# A nanobody on the loops of a Niveibacterium PEP-CTERM protein

The surface covered by this nanobody was a patch of loops and short stretches of strand on a PEP-CTERM protein-sorting domain-containing protein from Niveibacterium. Exposed aromatic rings lay there among glycines, alanines and a few aspartates. All structures and outcomes described here were computed, and none was measured.

Target sequence: MIRTLTLAGLIALLPATSFAAPITSADGWQTFYFGDTGSSWLDAPAFDDTALPSHFELTLDHAALLQVTDGGFAGDRFDVQVNGKHLGFTSTVAAGTDDLGLDFDAAYASTTHSHGSWLLAAGSYTITGTAADSAFGAGIGALRVAEVPEPSSLAMLLGGLGLLGATRFARKR

Starting nanobody: QVQLVESGGALVQPGGSLRLSCAASGFTFPIPVIRWYRQAPGKEREWVAGMLVPGNRISYEDSVKGRFTISRDDARNTVYLQMNSLKPEDTAVYYCNVISDGSYWGQGTQVTVSS

Modelled complex:
Amino acid sequence: MIRTLTLAGLIALLPATSFAAPITSADGWQTFYFGDTGSSWLDAPAFDDTALPSHFELTLDHAALLQVTDGGFAGDRFDVQVNGKHLGFTSTVAAGTDDLGLDFDAAYASTTHSHGSWLLAAGSYTITGTAADSAFGAGIGALRVAEVPEPSSLAMLLGGLGLLGATRFARKR
Amino acid sequence: QVQLVESGGALVQPGGSLRLSCAASGFTFPIPVIRWYRQAPGKEREWVAGMLVPGNRISYEDSVKGRFTISRDDARNTVYLQMNSLKPEDTAVYYCNVISDGSYWGQGTQVTVSS
Repeated sequence: MIRTLTLAGLIALLPATSFAAPITSADGWQTFYFGDTGSSWLDAPAFDDTALPSHFELTLDHAALLQVTDGGFAGDRFDVQVNGKHLGFTSTVAAGTDDLGLDFDAAYASTTHSHGSWLLAAGSYTITGTAADSAFGAGIGALRVAEVPEPSSLAMLLGGLGLLGATRFARKR
Repeated sequence: QVQLVESGGALVQPGGSLRLSCAASGFTFPIPVIRWYRQAPGKEREWVAGMLVPGNRISYEDSVKGRFTISRDDARNTVYLQMNSLKPEDTAVYYCNVISDGSYWGQGTQVTVSS
């Protein structure tokens, strides 16, 4: 388990050079950058030669939605990975110069910008990704954790029907 | 053919100002990434300023922050570097770089700051 590994053995003898605190639903959109198609998400814009591959830590006490969106220009698309395993792709959209900048709420709600939503069970996760399509060779995107509606017993009942508002397919068109 | 041509380099006194231009031709906008680099004699090329055009994300190397300003004029297909409060250590050949369907560099323009 990621939490067990980072706390128990690897860090105890070193200064607390901690990774960033795990993201919660209260943190909102967390920005990432990317370069060419196939490149990893970056912690700084692609013009910055010191940019490093970025990753995001999630610790979920209950099931929640991982949501990912393109920003800036339209046409980018992401391959999203959880704990090193492919989770899914954000939606396919046409390339365009509709520049939504850092307005990730607008981008996520739009039909012009690629996005996706996936239900994750309670647990600890490392989220990474790549630019599956980088229509202009560089760009910006974001991810967030969103709450699943209560109650959990309703979520269990709807799990058999595949309808608790949060399946990744509910966002793909 | 994409081509980039820098201009505006000159000899100036310390404390002076210059505006470098980088005229772009032969490519289709938009250009998502614009950068300025410089290279002093006998030194490695160093990054000076960058702009990610979607989202208008701009950053500068620490030693030029507050003195240099990167900008663009899409109507003229031109990128600028406004350099104020110039110091002798700013002496270098300045290069613009853009990314579009590839990475493209200009030939450079010489800036000399001498007392």

Numbering runs sequentially along each chain rather than following an antibody scheme. Each step edited the running best, initially the starting nanobody, and was compared with it.

## The surroundings of target F47 and D99

Step 1 changed V to R at position 33, G to P at 50, G to A at 55 and S to L at 100. Binder V33 had packed on target F47, G50 had grazed it, G55 had made a backbone hydrogen bond to target D99, and S100 had brushed target F136. The variant was predicted to lose much affinity. No reliable pose emerged; all four side chains had grown, so crowding was plausible.

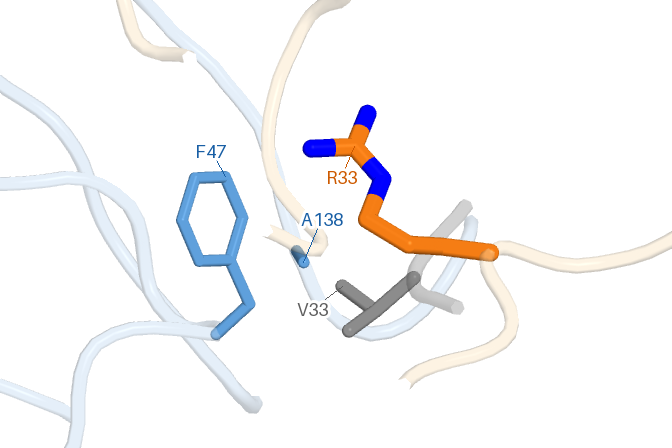
V to R at position 33, overlaid on the earlier pose near F47 and A138, with the old side chain gray, the new orange and target residues blue. Dashes in these pictures mark polar contacts in a single prediction; the discussion ignores those that don't recur across predictions.

Step 2 changed N to G at position 56 and D to T at 101, neither of which had touched the target steadily. The model suggested that the pair weakened binding. The nanobody sat differently, with G56 still free and T101 skimming target L102. These contacts did not explain the loss.

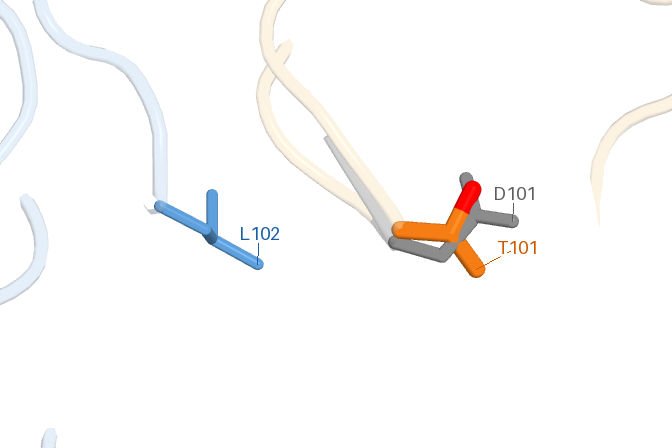
D to T at position 101 near target L102, with the old binder overlaid on the new pose.

Step 3 changed G to P at position 55, the partner of target D99, and S to G at 59, which had rested on target F47. Checked in silico, this looked like a large downgrade, with no dependable pose. Proline lacks an amide hydrogen and restricts the backbone, so it may have spoiled the CDR2 turn, though the edit at 59 could also have contributed.

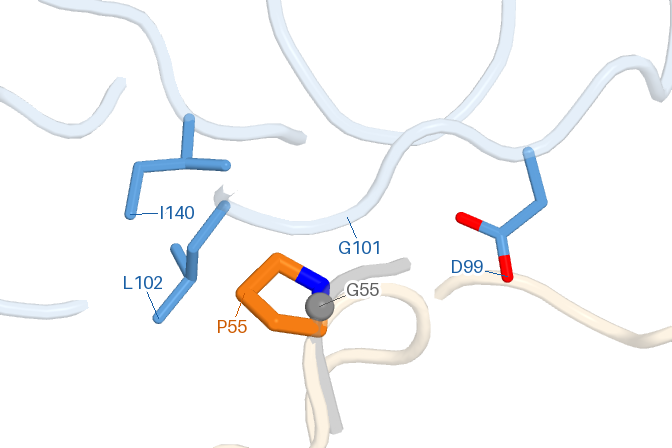
G to P at position 55 beside target D99, G101, L102 and I140.

Step 4 changed M to T at position 51 and L to M at 52. Binder M51 had only grazed target F47, whereas L52 had nestled among target Y33, P45, F47, A138 and G139. Predicted affinity fell sharply, and the complex could not be placed with confidence. Flexible methionine may have fitted less well than branched leucine, or threonine may have unsettled the loop.

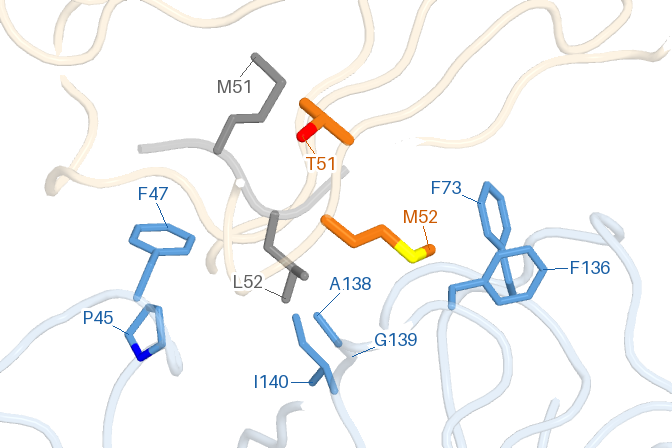
L to M at position 52 and M to T at 51, near target P45, F47, A138 and G139.

Step 5 changed I to T at position 58, a residue in marginal contact with target F47. The calculation indicated far weaker binding and gave no trustworthy pose. So slight a contact hardly explained this; isoleucine perhaps supported CDR2 from within the nanobody.

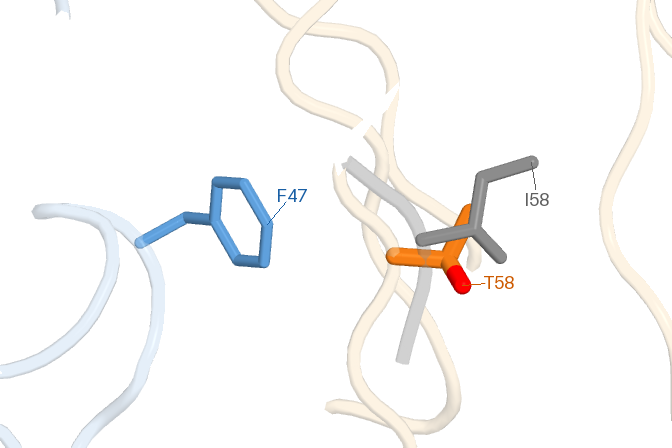
I to T at position 58 beside target F47.

## The hydrophobic floor and the rim at target F136

Step 6 changed S to R at position 100, where serine had lightly touched target F136. In silico this was a large downgrade, again without a credible pose. Like the leucine of step 1, arginine may have been too bulky here.

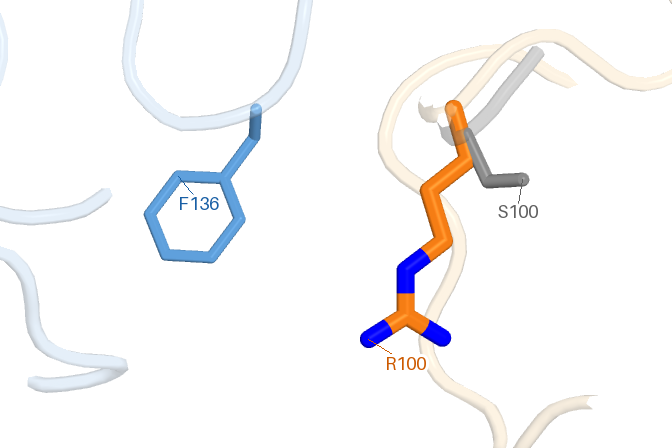
S to R at position 100, overlaid on the earlier pose near target F136.

Step 7 changed P to F at position 54, G to A at 55, R to I at 57 and S to Q at 59. The old residues had engaged, respectively, target G72 and F73; D99; L102 and I140; and F47. The variant was predicted to lose affinity. Binder F54 additionally reached target G139 and I140, A55 met L102, I57 moved to Y33 and P45, and Q59 stayed on F47. The new packing apparently did not repay the loss of the hydrogen bond to target D99, binder R35's salt bridge to target D49, and part of binder L52's packing.

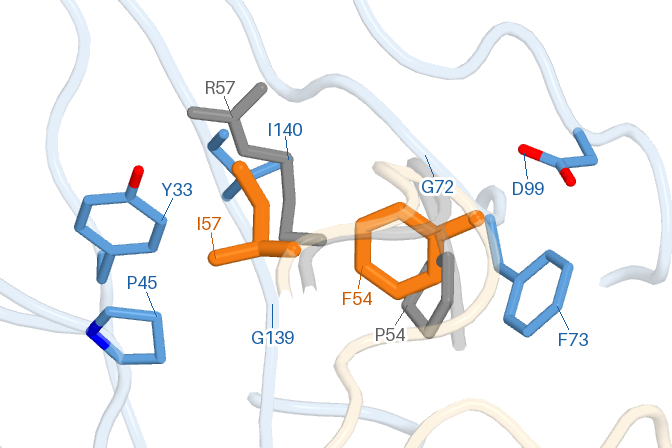
P to F at position 54 and R to I at 57, among target Y33, P45, G72, F73 and I140.

Step 8 changed L to N at position 52, in the hollow lined by target Y33, P45 and F47. The model pointed to much weaker binding and found no convincing pose. Burying a polar amide there was probably costly, and together with step 4 this suggested a need for both leucine's shape and its hydrophobicity.

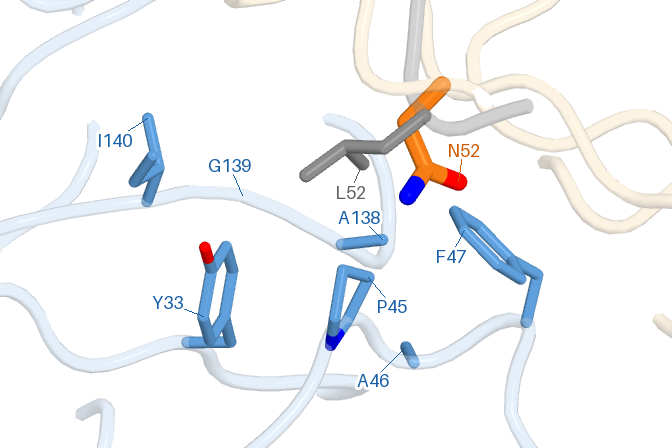
L to N at position 52, overlaid on the earlier pose among target Y33, P45, F47 and A138.

Step 9 changed F to S at position 29, R to Y at 57, S to M at 59 and D to T at 101. Binder F29 and D101 had lacked steady contacts, R57 had lain on target L102 and I140, and S59 on target F47. Checked in silico, this looked like an upgrade, and it became the running best. Binder Y57 packed on target Y33, P45 and F47, and M59 remained on F47. Binder S29 and T101 met target F136, the latter through a hydrogen bond between backbones as well. Binder P32, W47 and I99 gained contacts with target F73, D48 and G137, respectively. Together these apparently outweighed losing the salt bridge and some of binder L52's packing, though no single edit could be credited.

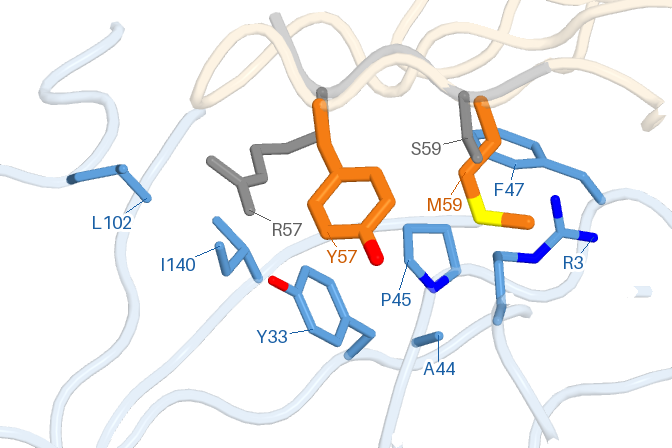
R to Y at position 57 and S to M at 59, near target Y33, P45, F47 and L102.

## The CDR2 turn and the contacts around target F73 and F136

Step 10 changed N to G at position 56, which had no steady partner. Predicted affinity rose, and the edit was carried forward. Glycine made no lasting contact either, but may have eased the turn. Both edits of step 2 were now in the running best, so their effect seemed to depend on the surrounding sequence.

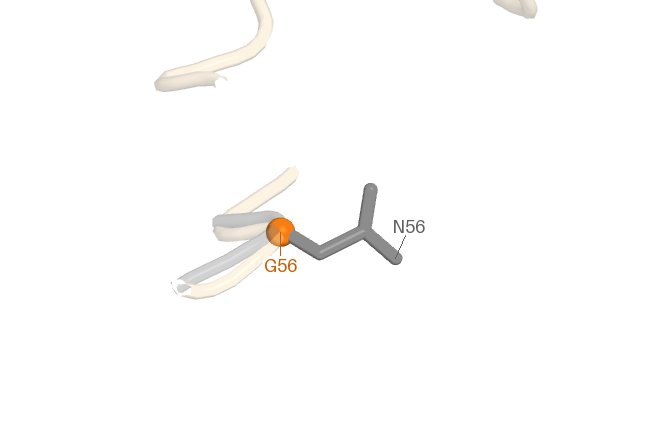
N to G at position 56, with no target residue close enough to draw.

Step 11 changed P to R at position 30, I to Y at 31, P to T at 32 and S to N at 100. Both prolines had packed on target F73 and F136, with P30 also on T97 and P32 on A138; I31 had grazed F73, and S100 had grazed F136. The model suggested that binding weakened greatly. Binder R30 kept only F73, T32 lost A138 but hydrogen-bonded to the F136 backbone, and Y31 and N100 remained marginal. Binder S29 left target F136, and binder R35 and Y37 lost hydrogen bonds to the target F47 backbone. Removing the prolines may have loosened CDR1.

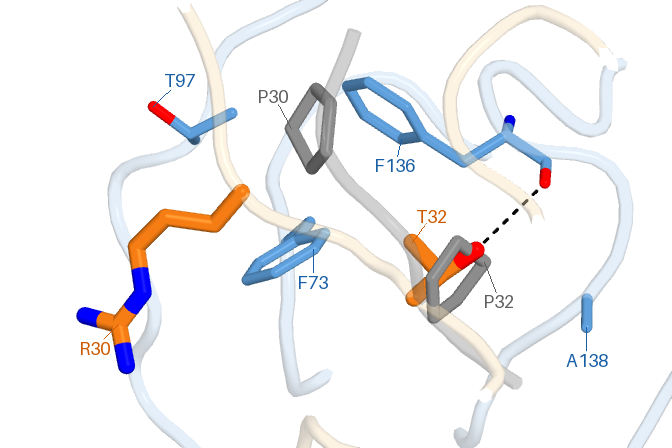
P to T at position 32 and P to R at 30, near target F73, T97, F136 and A138.

Step 12 changed M to S at position 59, on target F47, and T to S at 101, bonded to the target F136 backbone. In silico the pair was an upgrade, and it became the running best. Both contacts persisted, and binder S101 added a hydrogen bond to the backbone of target A135. That bond was a plausible source of the gain, although the return to serine at 59 may have helped.

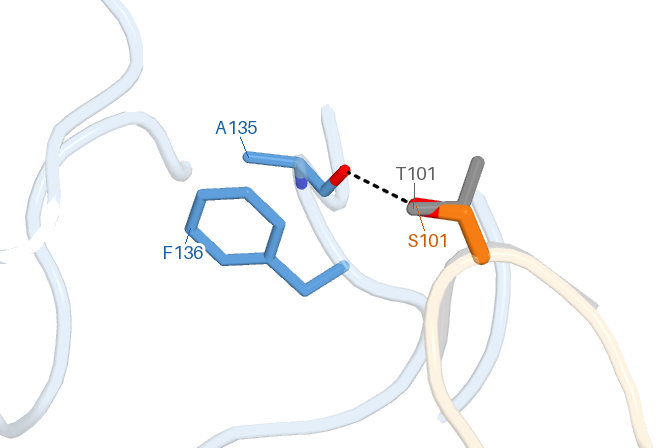
T to S at position 101 beside target A135 and F136.

## The face spanning target Y33, F47 and F73

Step 13 changed P to G at position 32 and L to V at 52. The proline had covered target F73, F136 and A138, and the leucine target Y33, P45, F47 and G139. The variant was predicted to lose much affinity. In a different pose, binder G32 merely brushed target Y33, and V52 touched Y33 and A138. Shrinking both residues probably left too little to anchor the original fit.

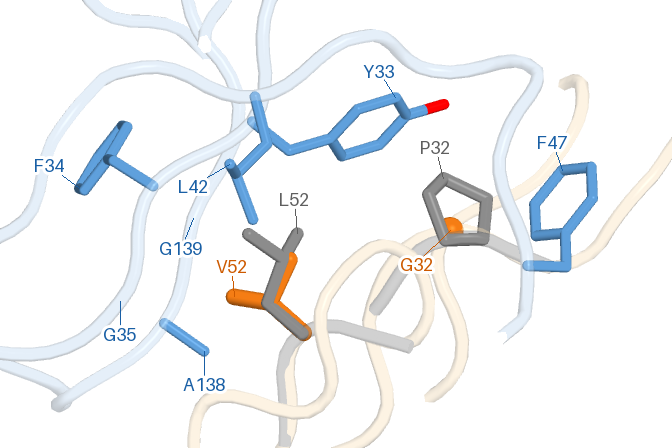
L to V at position 52 and P to G at 32, near target Y33, F47 and A138, with the old binder overlaid on the new pose.

Step 14 changed V to L at position 33, I to S at 34, P to F at 54 and Y to F at 57. Binder V33 had touched target F47; I34 nothing steadily; P54 target G72 and F73; and Y57 target Y33, P45 and F47. The calculation indicated far weaker binding. Binder L33 and F54 widened their contacts, S34 made none, and F57 traded target P45 and F47 for L102. Despite new hydrogen bonds to the target backbone at A46 and F47, binder S29 and P30 came off target F136. The larger residues may have displaced CDR1, or serine may have weakened the nanobody's core.

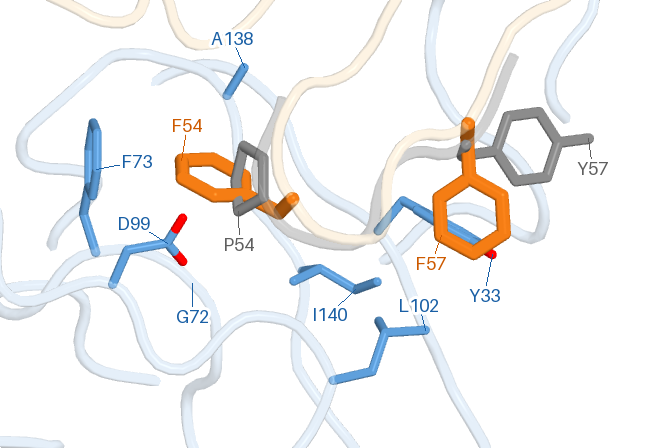
P to F at position 54 and Y to F at 57, near target Y33, G72, F73 and L102.

Step 15 changed R to Q at position 35, where arginine had packed on target F47 and hydrogen-bonded to its backbone. Checked in silico, it looked like a wash and was not kept. Glutamine preserved the packing, but both it and binder Y37 lacked the bond to that backbone, and binder W47 left target D48. New contacts from binder Y57 to target A44 and D48, including a hydrogen bond to D48, may have compensated.

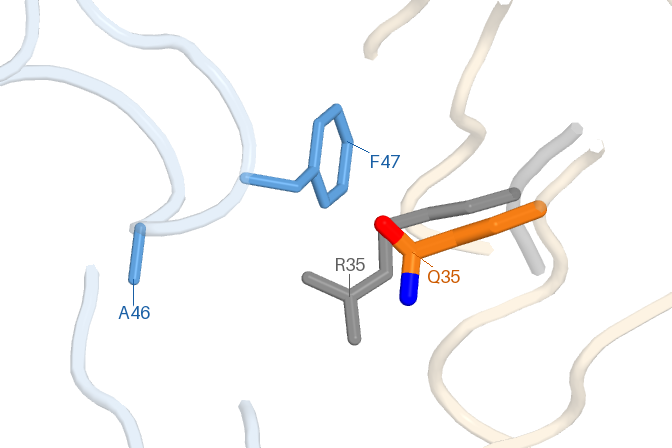
R to Q at position 35 beside target A46 and F47.

Step 16 changed G to S at position 50, P to F at 54, Y to H at 57 and S to K at 101. The old residues had met, respectively, target F47 (faintly); G72 and F73; Y33, P45 and F47; and the A135 and F136 backbone. Predicted affinity dropped steeply. The pose changed: binder S50 bonded to the target F136 backbone, F54 lay around target Y33 and P45, H57 met G35, and K101 only skimmed L102. Several anchors had gone at once, which likely let the nanobody shift.

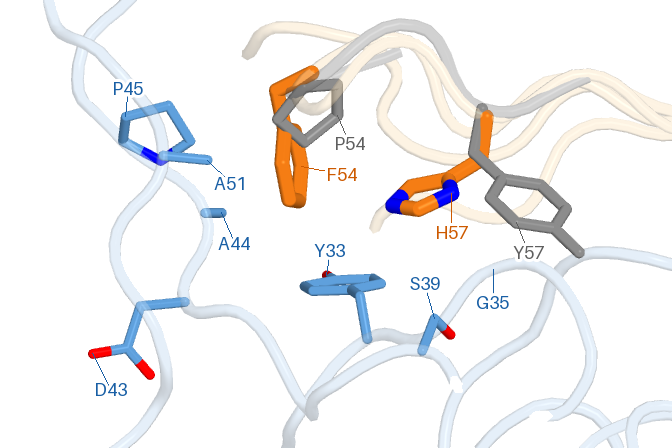
P to F at position 54 and Y to H at 57, near target Y33, G35 and P45, with the old binder overlaid on the new pose.

## The interface as a whole

The best design came from step 12 and was predicted to bind far better than the start, with a confidently modelled interface. Its net edits were F to S at position 29, N to G at 56, R to Y at 57 and D to S at 101.

Final nanobody: QVQLVESGGALVQPGGSLRLSCAASGFTSPIPVIRWYRQAPGKEREWVAGMLVPGGYISYEDSVKGRFTISRDDARNTVYLQMNSLKPEDTAVYYCNVISSGSYWGQGTQVTVSS

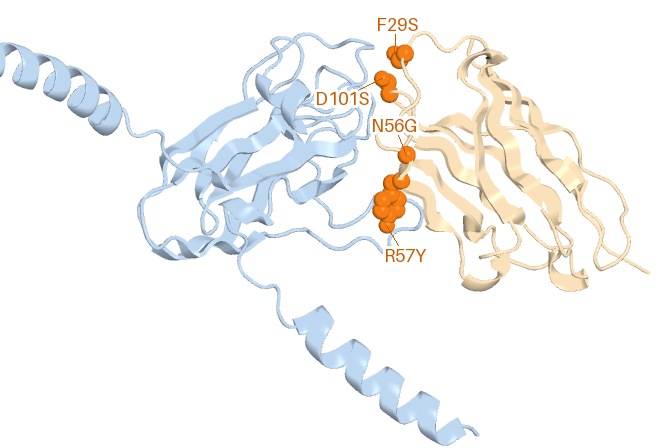
The final complex, with the target pale blue, the binder pale orange and side chains that differ from the start as orange spheres.

The predictions favored a close hydrophobic fit edged by hydrogen bonds to the target backbone. Binder L52 and the aromatic Y57 covered target Y33, P45 and F47, with binder V33, R35, Y37, W47 and S59 also surrounding F47. Compact prolines at binder positions 30, 32 and 54 met target F73, the first two also reaching F136. A small hydroxyl residue at binder 101 suited the target A135 and F136 backbone, while arginine's charge at binder 35 appeared dispensable.

Away from the main contacts, the predictions favored glycine at binder 56, isoleucine at 58 and serine at 100. They argued against asparagine at 52, threonine at 58 and arginine at 100, each tested alone. Other replacements of L52, and replacements of G50, G55 or the prolines, also fared poorly, though only in combinations.